The target is the competence regulator ComK (YlbF/YmcA-like) from Alkalibaculum bacchi, or possibly one domain of it: MSLKAIGKAMAKELMETKEYQLMNKKRRELYAHPKLGTLVKNYEAKQVKIVNMAASPEKKQSLMTSLTKEYQGLLMTREMKEYRNAIDGFQKKTFAVFNELNVEISMIINQ

We start from this 81-residue minibinder: LTPFEAALQMLKNFAENLREILRVIKKALKEDEEEDDDDDDDDDDHHHHHHHIAAAVAAALRRIGKRIKRRRKAFRRFYFP

Co-folded model of the target and the binder:
Amino acid sequence: MSLKAIGKAMAKELMETKEYQLMNKKRRELYAHPKLGTLVKNYEAKQVKIVNMAASPEKKQSLMTSLTKEYQGLLMTREMKEYRNAIDGFQKKTFAVFNELNVEISMIINQ
Amino acid sequence: LTPFEAALQMLKNFAENLREILRVIKKALKEDEEEDDDDDDDDDDHHHHHHHIAAAVAAALRRIGKRIKRRRKAFRRFYFP
């Protein structure tokens, strides 16, 4: 089995985690929300626009901070908080899996 | 990318990170072979070459780990300011 195949298998396993499933569930629920769904889609579209700007990282960070203030009403809702927490939770899980791999490789190398 | 899509991008990086580790291992093994071929009679260094390869791989793993940690911090700071 190649390292590429192992990497794909690890990615597949991460897509089967409760963290991945929760992130998807919260996204679907939020996007289907009668009022919040439009707000979230507009918010994320503005985030994508900032990401794609030909501007310095400092300028992009400033714009993203201002956008966050503009959308505080959305961001204070429970539904949006749960969605953002689920995204962070999945990223944290992915990072933890990478750290576990590094620990295991380091242990083998030091034998 | 939306925050959702950016979080998914870390999944796509698994294979790339494993290839980088393999590339570092192969380079360290190749350099170790070339050093052994050029040495006249330095057998004690042959036993220590295993530690040299391990050190090179450990350094690469630390670099990859730091890069991933920095990317996660940057993601949170940028998308969730």
């Amino acid at each position: 089995m190649s390292l590429k195949a192992i990497g794909k298998a690890m990615a597949k396993e991460l897509m089967e985690t409760k963290e991945y499933q929760l992130m998807n569930k919260k996204r679907r629920e939020l996007y289907a929300h009668p009022k919040l769904g439009t707000l979230v889609k507009n918010y994320e579209a503005k985030q994508v626009k900032i990401v794609n700007m030909a501007a310095s990282p400092e300028k992009k960070q400033s714009l993203m901070t201002s956008l966050t203030k503009e959308y505080q009403g959305l961001l204070m809702t429970r539904e949006m908080k749960e969605y953002r927490n689920a995204i962070d939770g999945f990223q944290k899980k992915t990072f933890a899996v990478f750290n576990e791999l590094n620990v295991e490789i380091s242990m083998i190398i030091n034998q | 990318l939306t925050p959702f899509e950016a979080a998914l991008q870390m999944l796509k990086n698994f294979a790339e990170n494993l290839r980088e580790i393999l590339r570092v291992i192969k380079k360290a093994l190749k350099e170790d072979e070339e050093e052994d071929d050029d040495d006249d009679d330095d057998d004690d260094d042959h036993h220590h070459h295993h530690h040299h390869i391990a050190a090179a791989v450990a350094a690469a793993l630390r670099r990859i780990g730091k890069r991933i940690k920095r990317r996660r911090k940057a993601f949170r700071r940028f998308y969730f300011p």

The site is helical. It offers hydrophobic side chains such as the target's Phe90, Phe95 and Phe98, alongside polar ones such as Gln47, Asp88 and Gln91. The binder meets it with two helices and the loops at its ends. Every structure and outcome here is a computed prediction, untested by experiment. Each step mutates the best design so far, which we call the parent.

## Step 1: Position 61

We begin with Leu61Tyr in the binder's second helix, where leucine rests on the target's Asn102 and Ile105. Given this mutation, the binder is predicted to bind no differently. Tyrosine keeps those partners and reaches Phe98, so there seems to be room for a ring but little reward. The parent stays.

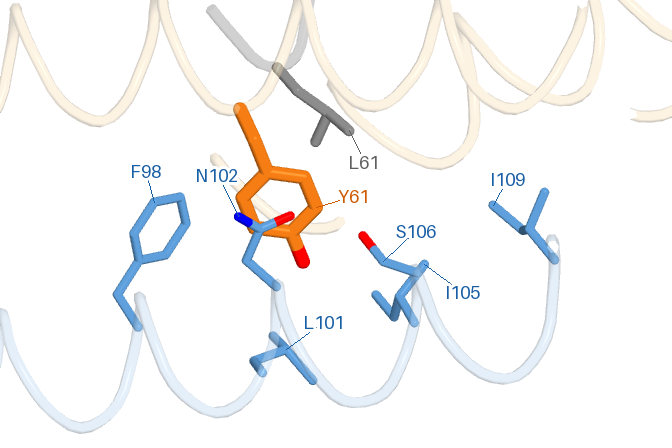
Leu61Tyr near the target's Phe98, Asn102 and Ile105, with the old side chain gray, the new one orange and target residues blue. Each close-up shows one of several predicted models, with close polar atoms joined by dashes; a bond that most other predictions lack is treated as absent in the text.

## Step 2: Position 77

Arg77Gln changes a second-helix residue whose backbone hydrogen-bonds to the target's Gln61. Here, predicted binding stays where it was. Glutamine makes the same bond, which presumably does not need arginine's charge. We keep the parent.

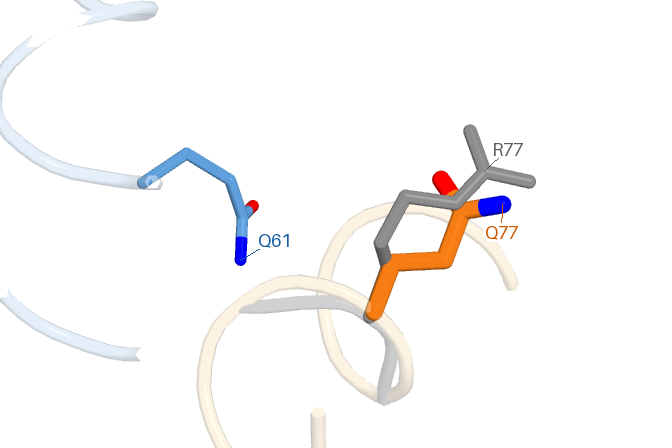
Arg77Gln beside the target's Gln61.

## Step 3: Positions 3, 10 and 11

Pro3Val + Met10Gln + Leu11Ala alters the first helix. On the target, the proline touches Gln47, the methionine Gln91 and Thr94, and the leucine Leu14, Met15 and Phe90. Carrying these mutations, the binder is predicted to bind like the parent. Valine moves to Ile87, glutamine hydrogen-bonds to Gln91, and alanine retains only Phe90. Gains and losses may cancel, and none is kept.

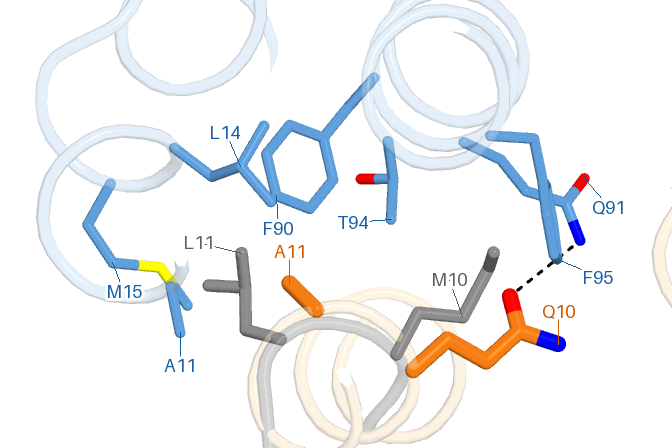
Leu11Ala and Met10Gln near the target's Leu14, Phe90 and Gln91.

## Step 4: Positions 54, 78 and 80

Next is Ala54Val + Phe78Leu + Phe80Arg. Ala54 touches the target's Ile109, Phe78 sits among Val51, Lys60, Gln61 and Met64, and Phe80, in the tail, lies against Arg84 and Ile87. With these changes, the binder is expected to bind worse. The model cannot place it reliably, so we have no new contacts to read. Removing the rings may cost packing, and Arg80 could repel the target's Arg84. We discard the set.

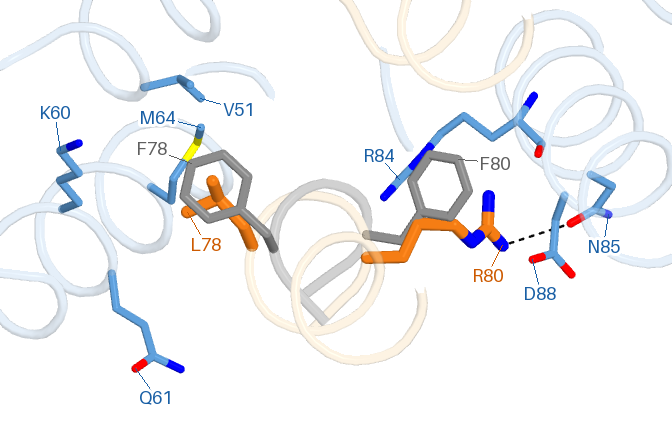
Phe78Leu and Phe80Arg with the target's Val51, Met64 and Arg84.

## Step 5: Positions 8, 69 and 77

Leu8Tyr + Lys69Asn + Arg77Leu replaces residues that meet the target's Tyr20, Phe95 and Gln61, respectively. This time, predicted binding gets far worse, and the binder's position is uncertain. Tyrosine might crowd its neighbors, and asparagine lacks lysine's long hydrocarbon stem, but we cannot single out a cause. The parent stays.

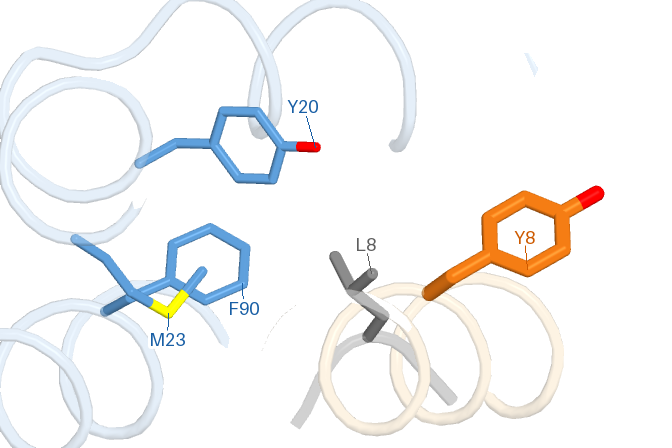
Leu8Tyr near the target's Tyr20, Met23 and Phe90.

## Step 6: Positions 7, 18 and 69

In Ala7Val + Leu18Phe + Lys69Arg, the alanine only grazes the target, the leucine touches its Ile6, and the lysine lies on its Phe95. So mutated, the binder is expected to bind like the parent. Valine packs against the target's Met23, Ile87 and Phe90, phenylalanine adds Gly7, Met10 and Leu101, and arginine keeps Phe95. Other first-helix contacts disappear, perhaps offsetting the added packing. Nothing carries forward.

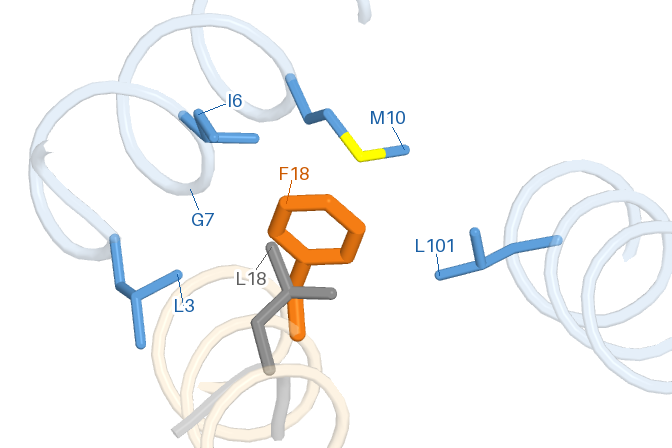
Leu18Phe among the target's Ile6, Gly7, Met10 and Leu101.

## Step 7: Positions 7, 75 and 78

Ala7Val returns in Ala7Val + Phe75Tyr + Phe78Tyr. Phe75 contacts the target's Ile87 and Gln91, while Phe78 occupies the patch around Val51 and Met64. Given this trio, the binder is predicted to bind worse. No dependable complex emerges. Since Val7 was tolerated in step 6, suspicion falls on the tyrosines, whose hydroxyls may be costly to bury. We keep the parent.

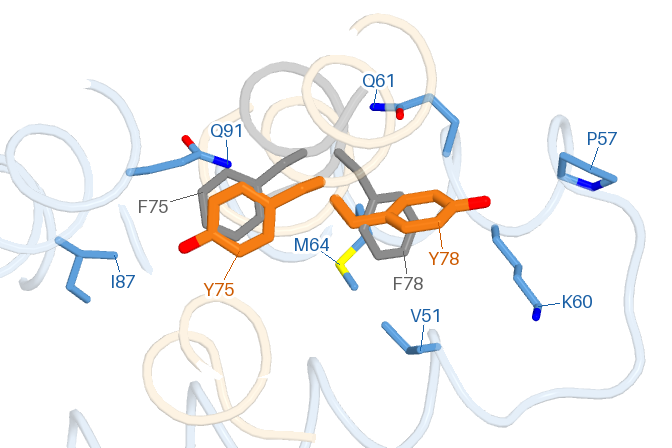
Phe78Tyr and Phe75Tyr near the target's Val51, Met64, Ile87 and Gln91.

## Step 8: Positions 4, 76 and 81

Now consider Phe4Ala + Arg76His + Pro81His. Phe4 lies across the target's Met23, Asn24 and Arg27, Arg76 forms a salt bridge with Asp88, and the terminal proline touches Thr65 and Thr68. Predicted binding gets far worse, with no trustworthy placement. Alanine cannot cover what a ring does, and histidine is a short, mostly neutral substitute for arginine. Any of the three changes could contribute, and all are dropped.

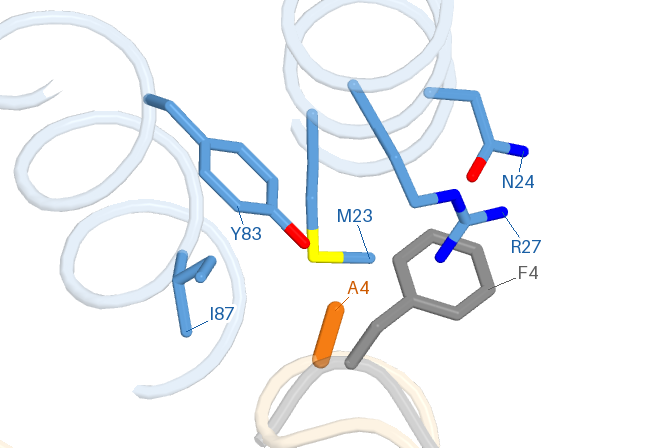
Phe4Ala near the target's Met23, Asn24 and Arg27.

## Step 9: Position 22

Leu22Val shortens a first-helix side chain that touches the target's Leu3. Carrying it, the binder is predicted to match the parent. Valine still reaches Leu3, so a smaller hydrophobic group apparently suffices. The parent stays.

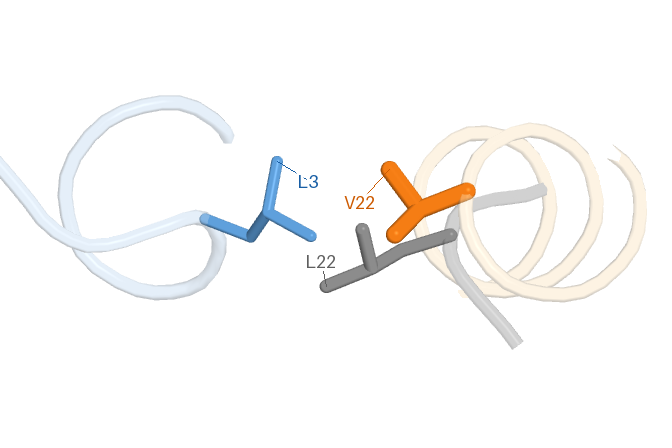
Leu22Val against the target's Leu3.

## Step 10: Position 3

Pro3Ala replaces the proline that opens the first helix, next to the target's Gln47. With alanine here, the binder is expected to bind better. The new residue packs against Ile87, and its backbone hydrogen-bonds to Gln47. Proline has no amide hydrogen to donate, which may explain the gain. Valine showed no such bond in step 3, though it came with other mutations. This design becomes the parent.

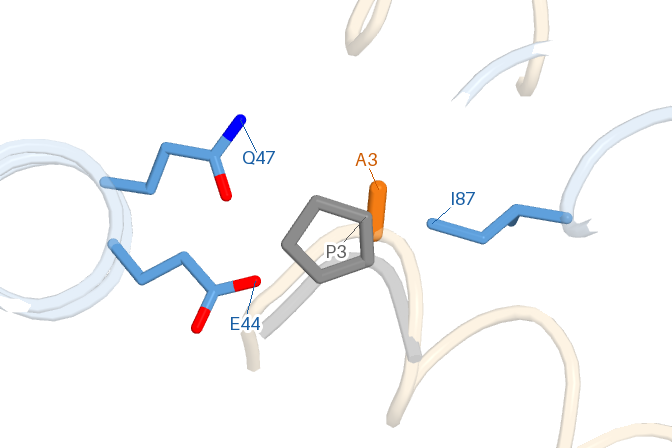
Pro3Ala with the target's Glu44, Gln47 and Ile87.

## Step 11: Position 14

Phe14Leu removes a first-helix ring that contacts the target's Met10, Leu14, Val97 and Phe98. For this mutation, predicted binding stays where it was. Leucine trades those partners for Thr94, while the binder's Ile21 picks up Phe98, possibly compensating. We keep phenylalanine.

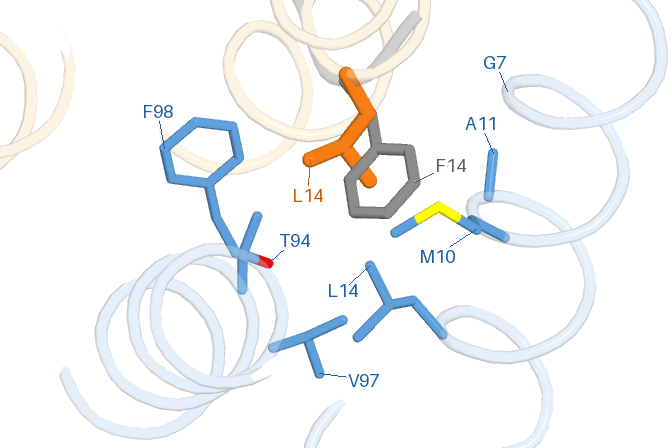
Phe14Leu among the target's Met10, Thr94, Val97 and Phe98.

## Step 12: Positions 10, 11 and 75

Next comes Met10His + Leu11Phe + Phe75Tyr. On the target, the methionine touches Gln91, Thr94 and Phe95, the leucine Ala11, Leu14, Met15 and Phe90, and the phenylalanine Gln91. Carrying these mutations, the binder is predicted to bind far worse than the parent. Histidine retains only Gln91, tyrosine stays on Gln91, and Phe11 swaps the target's Met15 for Met10 and Thr94. Lost packing or crowding could be responsible, but the contacts do not settle it. The set is dropped.

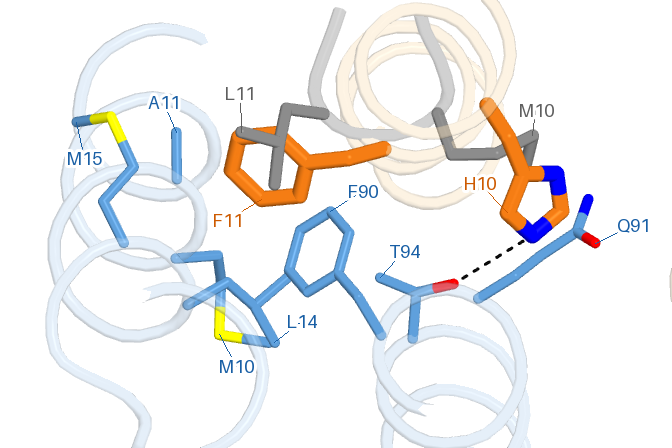
Leu11Phe and Met10His near the target's Leu14, Phe90, Gln91 and Thr94.

## Step 13: Positions 2, 3 and 21

In Thr2Asn + Ala3Ile + Ile21Val, the threonine touches the target's Glu44, the alanine Gln47 and Ile87, and the isoleucine Leu101 and Ile105. Given these mutations, the binder is expected to bind no differently. Asparagine keeps Glu44, and valine only brushes Ile105. Ile3 preserves the bond to Gln47, consistent with the backbone mattering more than side-chain size there. The parent stays.

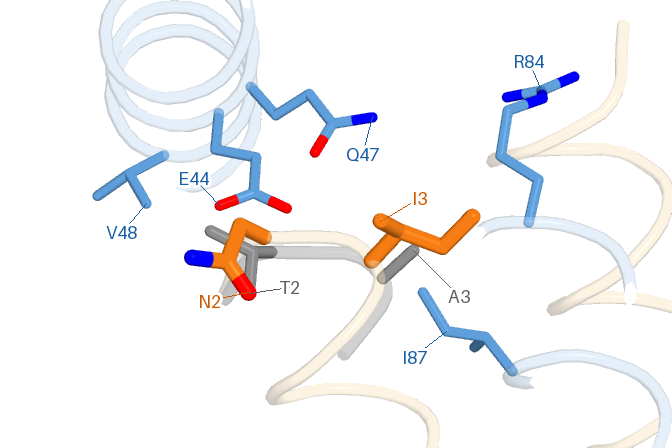
Ala3Ile and Thr2Asn near the target's Glu44, Gln47 and Ile87.

## Step 14: Position 54

Ala54Val now comes alone, where alanine scarcely reaches the target's Ile109. Predicted binding stays where it was. Valine does pack against Ile109, apparently to little effect, so we keep alanine. Although the parent has changed, this suggests that the loss in step 4 came from the phenylalanine replacements.

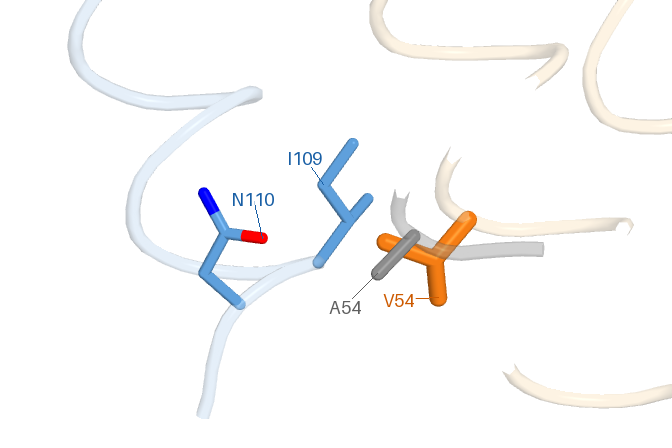
Ala54Val beside the target's Ile109 and Asn110.

## Step 15: Positions 4, 15 and 68

Take Phe4Trp + Ala15Ile + Ile68Ala. Phe4 rests on the target's Met23 and Arg27, Ala15 has no consistent partner, and Ile68 touches Phe95 and Phe98. Carrying this combination, the binder is predicted to bind better than the parent. Tryptophan packs against Arg27 and Ile87 and hydrogen-bonds to Tyr31, isoleucine reaches Gly7, and alanine keeps Phe95.

Tryptophan's broad ring and hydrogen-bond donor plausibly suit this partly polar patch, and a small residue at 68 may let the helices settle differently. We cannot divide the credit, and all three enter the new parent.

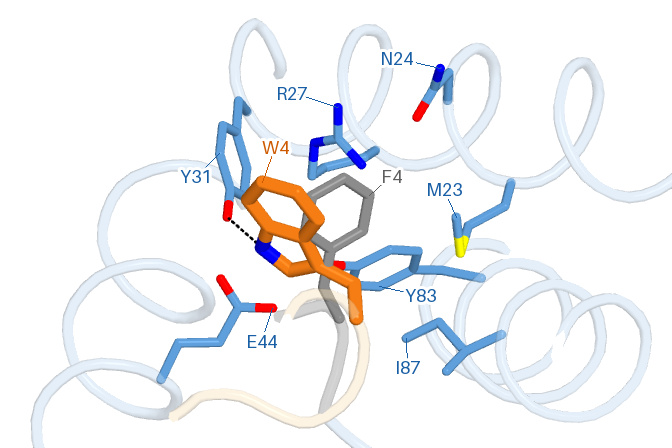
Phe4Trp among the target's Met23, Arg27, Tyr31 and Ile87.

## Step 16: Position 14

We revisit Phe14Leu, with the ring now touching the target's Gly7, Met10, Phe98 and Leu101. Given leucine here, the binder is predicted to bind better. Leucine packs against Thr94, Phe95 and Phe98, while the binder's Trp4 leaves Ile87, gains Met23 and Tyr83, and hydrogen-bonds to Asn24. The same mutation made no clear difference in step 11, so its value seems to depend on its companions, perhaps on room left by Ile68Ala. This becomes the parent.

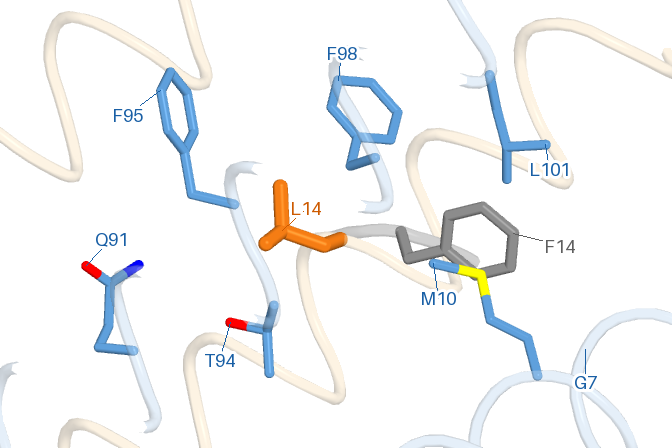
Phe14Leu near the target's Thr94, Phe95 and Phe98.

## Step 17: Position 19

Arg19Leu replaces a first-helix arginine that hydrogen-bonds to the target's backbone at Leu3 and Lys4. Here, predicted binding gets worse. Leucine packs against Leu3 and Gly7, but its side chain cannot make hydrogen bonds, and the packing probably fails to repay their loss. We keep arginine.

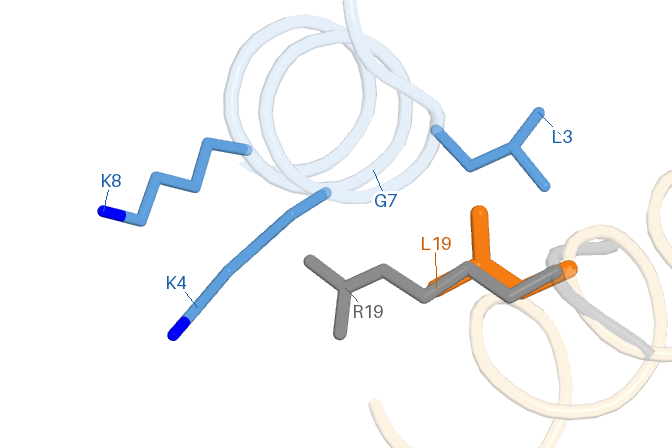
Arg19Leu near the target's Leu3, Lys4 and Gly7.

## The resulting design

The best design comes from step 16 and carries Pro3Ala + Phe4Trp + Phe14Leu + Ala15Ile + Ile68Ala. It is predicted to bind far better than the start, with a confidently modelled interface.

Its sequence is: LTAWEAALQMLKNLIENLREILRVIKKALKEDEEEDDDDDDDDDDHHHHHHHIAAAVAAALRRIGKRAKRRRKAFRRFYFP

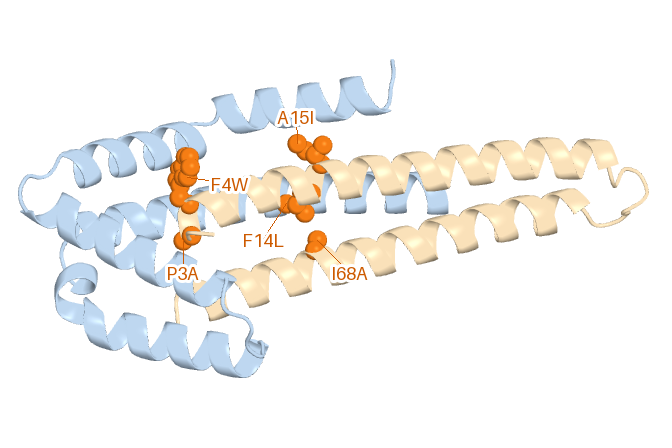
The final complex, with the target pale blue, the binder pale orange and side chains that differ from the start as orange spheres.

## What this target wants

Along the first helix, the predictions favor alanine over proline at binder position 3, and a large aromatic at 4 against the target's Met23, Asn24 and Arg27. Leucines at 8, 11 and 14 cover the target's Phe90, Thr94, Phe95 and Phe98. Leucine at 14 is preferred only in the design with Trp4, Ile15 and Ala68. Position 19 favors arginine, which can hydrogen-bond to the target's backbone.

In the second helix, the favored design pairs the binder's Arg72 and Arg76 with the target's Asp88. It keeps phenylalanine at 75 against Gln91, at 78 against Val51 and Met64, and at 80, in the tail, against Arg84.

The predictions argue against swapping Arg19 for leucine. They also caution against shrinking position 4, replacing Arg76 or altering those three phenylalanines, although that evidence comes from combined mutations. Extra bulk at 54 or 61 brings no predicted benefit, so touching more of the target is not enough by itself.